The target is a DUF6527 family protein from Flavobacteriaceae.

Target sequence: MRALRNIIQNISTHFPWNRYTFRYVEDIPEYPARRILYIVGSIKSSWLLFFKCPCGCDKVIHLNLMEDESPRWSYTMIRNRVNIAPSIHRLKGCKSHFWIKKGRIIWCFH

Starting minibinder sequence: MTEKERELLERIIEIKEIQKKLKEIALKASKILSKRDFVKFILEVQDIDDTLDDEIDEIEDKLAQ

Every structure and every effect on binding described here came from computer prediction, and none was measured.

The first variant carried F38L, in the binder's second helix, and its predicted effect was negative. F38 had rested against the target's I28, W47 and L48, a hydrophobic patch formed by a loop and a strand. Leucine kept only the contact with W47. It is just as nonpolar as phenylalanine but shorter and without the flat ring, so it probably could not span the patch. The starting design remained the template, meaning the best design so far, on which each new variant was built and against which it was judged.

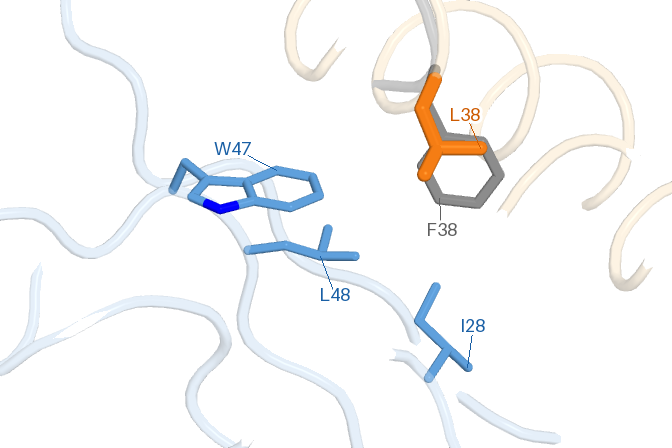
F38L beside the target's I28, W47 and L48, with the old side chain in gray, the new one in orange and target residues in blue. Each close-up shows one of several predicted models, with close polar atoms joined by dashes; the text follows the consensus of the predictions, so the two can differ.

L27Y, in the first helix, had a positive predicted effect. Both the old leucine and the new tyrosine lay against E30 in a target loop, so the gain did not come from a new partner. A plausible reading is that the aromatic ring offered a broader surface to the nonpolar stem of the glutamate. Y27 became part of the template.

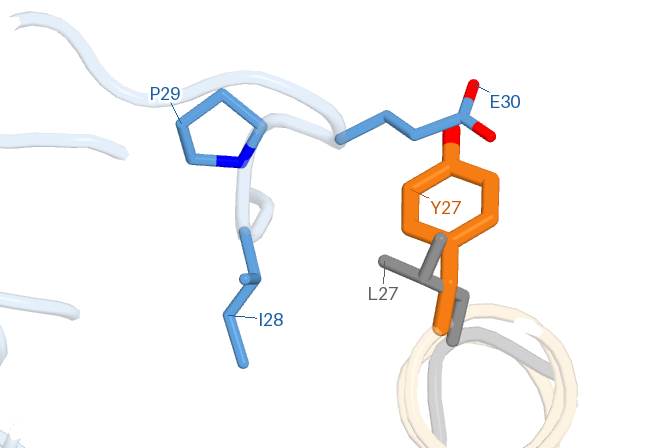
L27Y with the target's I28, P29 and E30.

Pairing L43I with D50S, both in the second helix, left the predicted binding about the same. L43 had only grazed the target's H62 and P71, and isoleucine made similarly faint contact with S70 and P71. D50 had formed a salt bridge with the target's R90 and leaned on K92 and G93, whereas serine retained only K92. Either that salt bridge was worth little on balance, or the two mutations offset each other. Neither was kept.

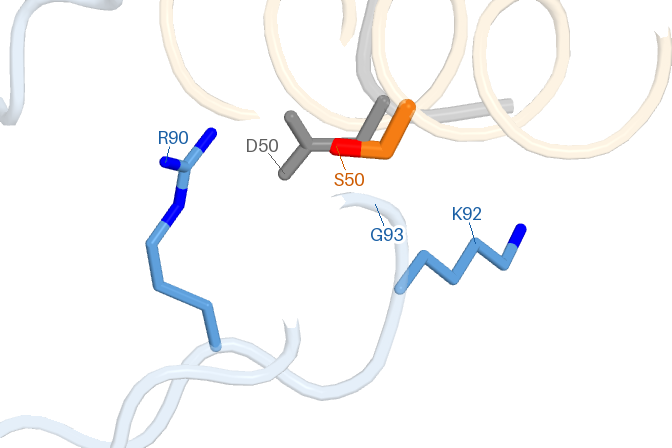
D50S with the target's R90, K92 and G93.

For D50G, the predicted effect was large and positive. Glycine gave up the salt bridge to the target's R90 and only brushed K92 and G93, while the binder's D53, about a helical turn along, came into contact with G93. Glycine usually destabilizes a helix, but having no side chain may have let this one settle closer to the target loop. Serine might still have been too big for that, although its companion mutation clouds the comparison. A salt bridge in a model does not prove that a residue is helping. G50 was carried forward.

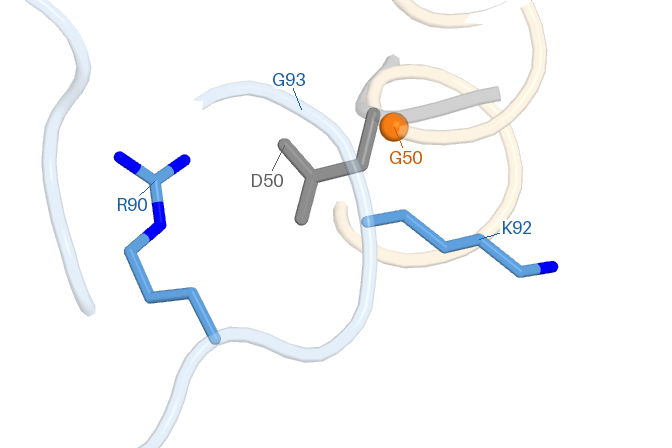
D50G with the target's R90, K92 and G93.

The next variant combined K23R in the first helix with F38Y in the second, and the predicted effect was positive. K23 had made no consistent contact with the target, and the longer arginine just reached Y31. At position 38, tyrosine preserved the contacts with the target's I28, W47 and L48 that leucine had failed to hold together. Elsewhere, the binder's K40 regained a contact with E69 that had lapsed with D50G. The credit cannot be divided between the two mutations, and both entered the template.

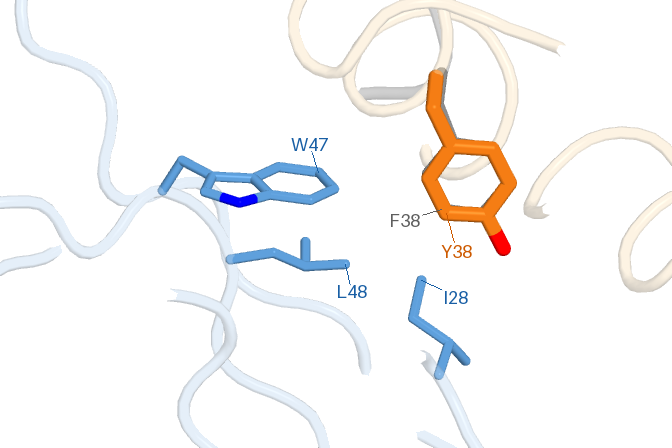
F38Y with the target's I28, W47 and L48.

A negative predicted effect followed from S30A together with L43V. In the first helix, S30 had sat against the target's I28, which alanine scarcely reached. L43 had lightly touched H62, N64, S70 and P71, and valine had no lasting contact at all. The binder's Q46 also lost its hydrogen bond to the backbone of H62, while Y38 gained one to H62 and slipped off L48. Trimming both side chains may have loosened the fit, but either could have been responsible. The template was unchanged.

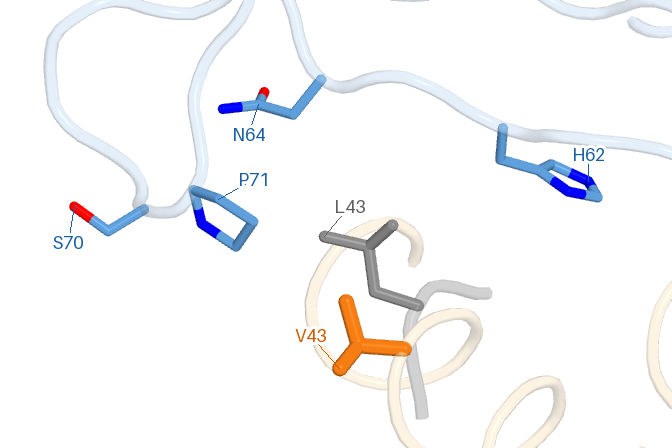
L43V with the target's H62, N64, S70 and P71.

K35V and Q46Y, made together in the second helix, had a strongly negative predicted effect. In the template, K35 lay against the target's W47, and Q46 hydrogen-bonded to H62, including its backbone. The variant could not be placed reliably on the target, so nothing can be said about its new contacts. Shortening the lysine and enlarging the glutamine were both possible causes, and the pair was discarded.

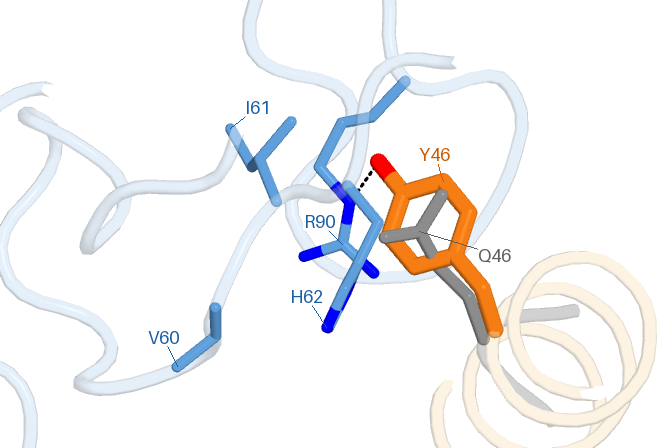
Q46Y with the target's V60, I61, H62 and R90.

With S30Y, the predicted effect was negative. Serine had simply touched the target's I28. Tyrosine hydrogen-bonded to D27 and to the backbone of E26 and I28, and its ring met D27, I28 and W47. These richer contacts do not explain the result. Perhaps fitting a large ring there strained the surroundings, or buried polar groups that were better off in water. The template kept its serine.

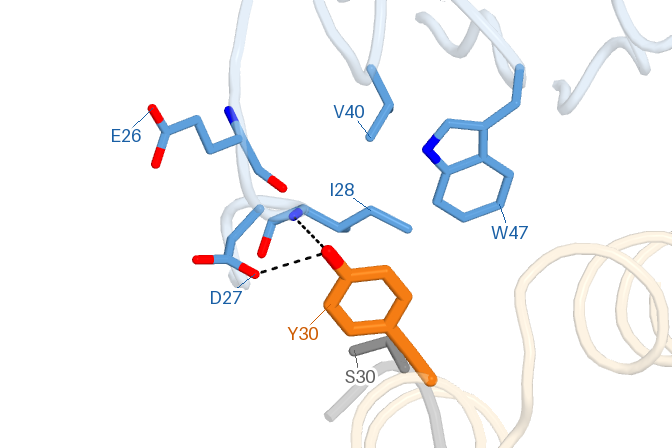
S30Y with the target's E26, D27, I28, V40 and W47.

V39I added a single carbon to a side chain in the second helix, and its predicted effect was negative. Valine had nestled against the target's W47 and N64, and isoleucine reached M66 as well. Around it, however, the binder's Y38 left L48 for H62, K40 lost contact with E69, and D54 with K92. The extra bulk may have nudged the helix out of its preferred seat, so valine stayed.

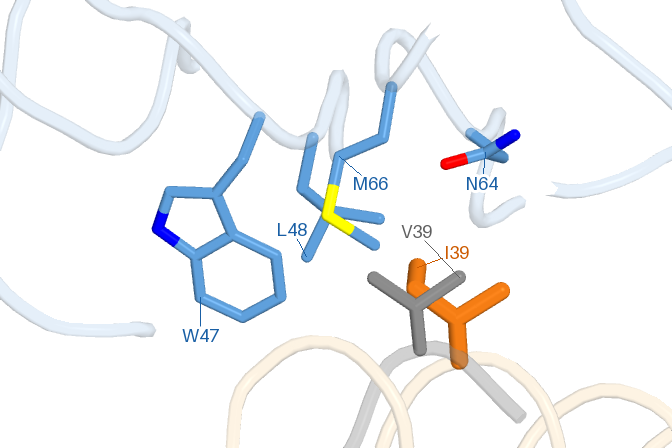
V39I with the target's W47, L48, N64 and M66.

The predicted effect of L43M was negative. Leucine's light touches on the target's H62, N64, S70 and P71 gave way to a firmer contact with H62 alone, and the binder's S30 lost contact with I28. The contacts offer no clear cause, though a branched side chain of leucine's size may suit this spot better than a long, flexible one. L43 was retained.

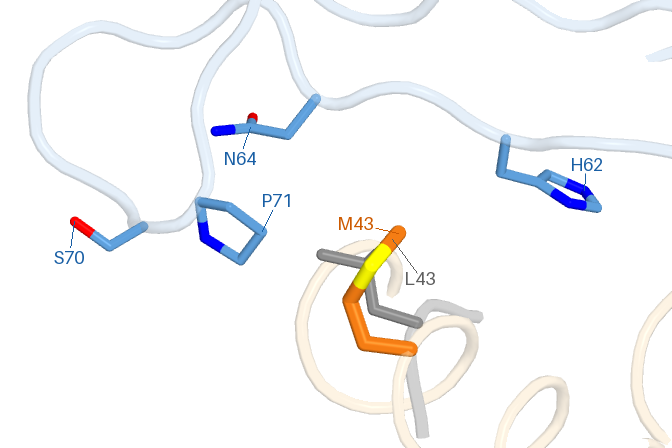
L43M with the target's H62, N64, S70 and P71.

Q46V gave a negative predicted effect. Glutamine's amide had hydrogen-bonded to the target's H62 and its backbone, while valine, short and nonpolar, hardly met that residue. The binder's R36 also lost its salt bridge with E69. Y38 picked up a hydrogen bond to H62 but came away from L48. Exposed backbone on a strand is well served by a polar partner, and removing that partner probably contributed to the decline. The mutation was dropped.

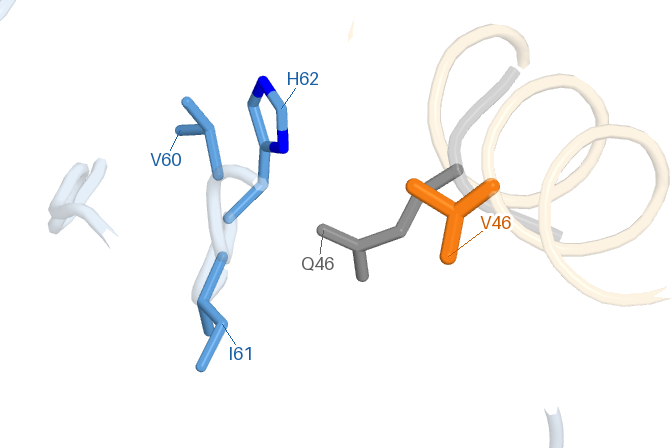
Q46V with the target's V60, I61 and H62.

For D47M, in the second helix, the prediction was a negative effect. Aspartate had both touched the target's K92 and formed a salt bridge with it. Methionine kept the touch but could not pair with the charge. The binder's T51 also lost its hydrogen bond to K92, and D54 no longer rested against it. This suggests that D47 held the lysine where its other partners could reach it, a job that a neutral, greasy side chain could not do. D47 stayed in the template.

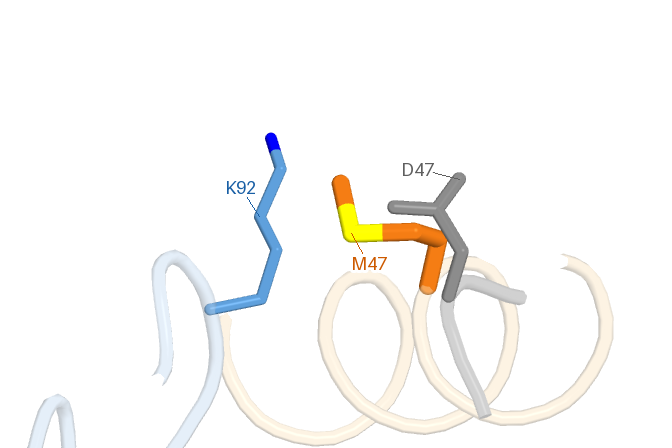
D47M with the target's K92.

K40M with D57E, both in the second helix, produced essentially no predicted change. Methionine stayed against the target's E69 but gave up the salt bridge that lysine had made. At position 57, the longer glutamate exchanged a salt bridge with the target's R2 for one with K95. These charge pairs may be fairly forgiving, unless a gain at one site hid a loss at the other. Neither mutation was adopted.

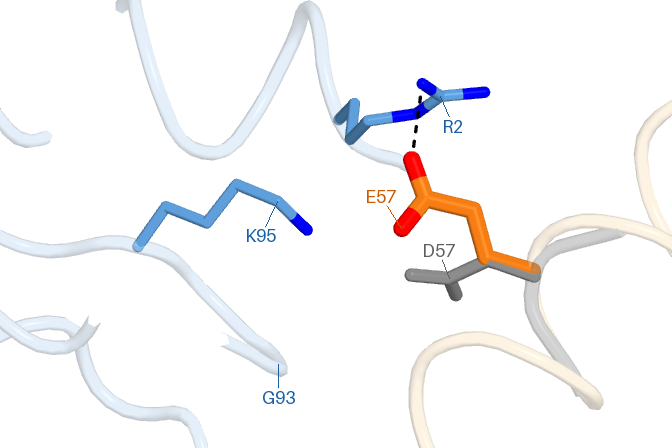
D57E with the target's R2, G93 and K95.

Q46Y was then tried alone, and the predicted effect was large and negative. Tyrosine still hydrogen-bonded to the target's H62 and its backbone, and it added a bond to the backbone of V60 and ring contacts with I61 and H62. Yet the binder's S30 lost its close contact with I28, Y38 with L48, and D47 with K92. Losses so widely spread suggest that the bulky ring shifted the whole binder. Together with Q46V, this implied that the position needed both hydrogen bonding and a slim shape. It also showed that Q46Y could have accounted for the earlier result with K35V. Glutamine remained.

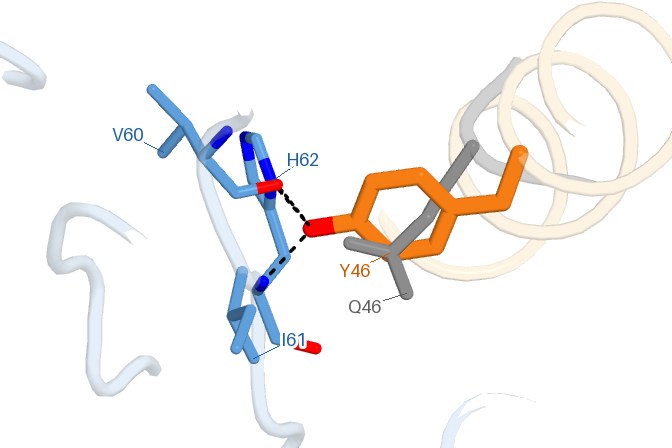
Q46Y with the target's V60, I61 and H62.

Y27F, which removed only a hydroxyl group, had a neutral predicted effect. Phenylalanine kept tyrosine's contact with the target's E30 and also touched P29. The earlier gain over leucine therefore seemed to come from the ring, with the hydroxyl contributing little. The template kept Y27.

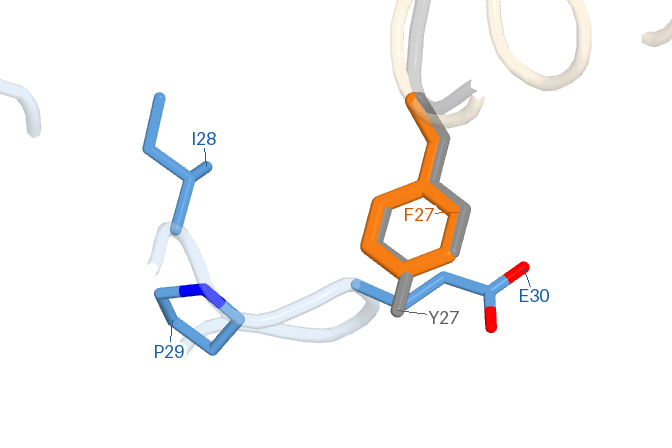
Y27F with the target's I28, P29 and E30.

When K40R was combined with L43E, the predicted effect was negative. Arginine maintained the salt bridge to the target's E69 but did not lie along that residue as lysine had. Glutamate at position 43 lost leucine's faint contacts and formed no stable ones. As in the variant containing L43V, the binder's Q46 lost its bond to the backbone of H62, and Y38 moved off L48. Leucine may have helped seat its neighbors, and an acid near the target's D68 and E69 may have been unwelcome, but K40R could share the blame. Both mutations were set aside.

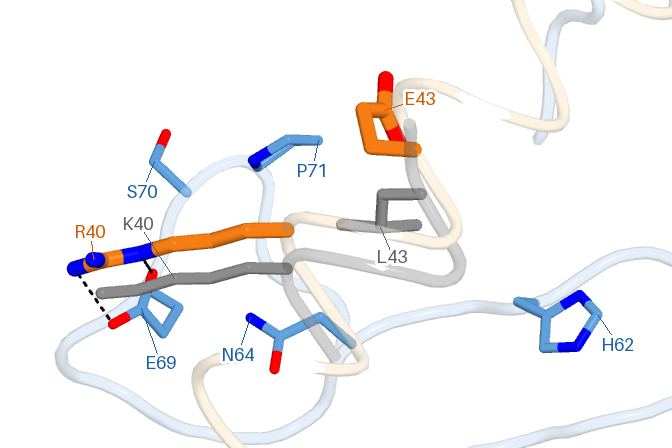
L43E and K40R with the target's H62, N64, E69, S70 and P71.

The best design overall carried K23R, L27Y, F38Y and D50G. Its predicted binding was far better than that of the starting design, and its interface was modelled with confidence.

Final sequence: MTEKERELLERIIEIKEIQKKLREIAYKASKILSKRDYVKFILEVQDIDGTLDDEIDEIEDKLAQ

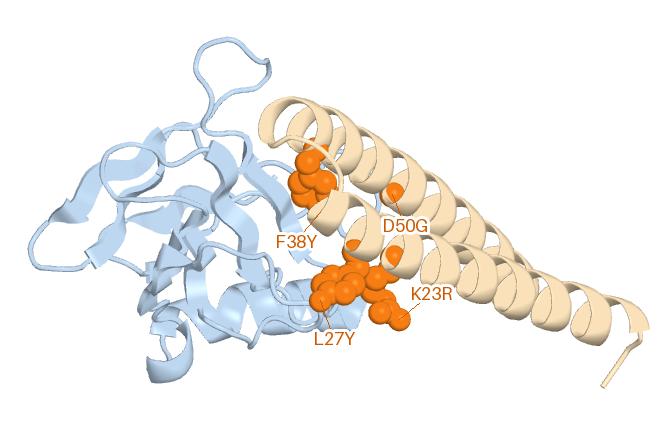
The final complex, with the target in pale blue, the binder in pale orange and the side chains that differ from the start as orange spheres.

Taken together, the predictions favor a binder whose second helix carries most of the interface. At one end, they favor an aromatic ring at position 38, spanning the target's I28, W47 and L48, with a compact valine at 39 against W47 and N64. In the middle, I42 rests on the target's H62, a slim, hydrogen-bonding glutamine at 46 engages H62 and its backbone, and leucine at 43 was never bettered. Farther along, they favor an acid at 47 for the target's K92 and glycine at 50, opposite the loop holding K92 and G93. The first helix does best with an aromatic residue at 27 against the target's E30 and a small serine at 30 beside I28. R23 came in with Y38, so its own worth is unknown.

The modelled interface also matches charges. The binder's D49 and D53 face the target's K59, D54 faces K95, and D57 and D61 face R2, while R36 and K40 meet the acidic loop containing D68 and E69. Most of these pairs were never tested individually.

The predictions argue against shrinking the ring at 38 to leucine, putting a nonpolar residue at 46 or 47, keeping the aspartate at 50, or adding bulk at 30, 39 or 46. At those three positions, larger side chains reached more of the target and still lowered predicted binding, so the fit of the whole binder appears to matter more than the contacts of any one residue.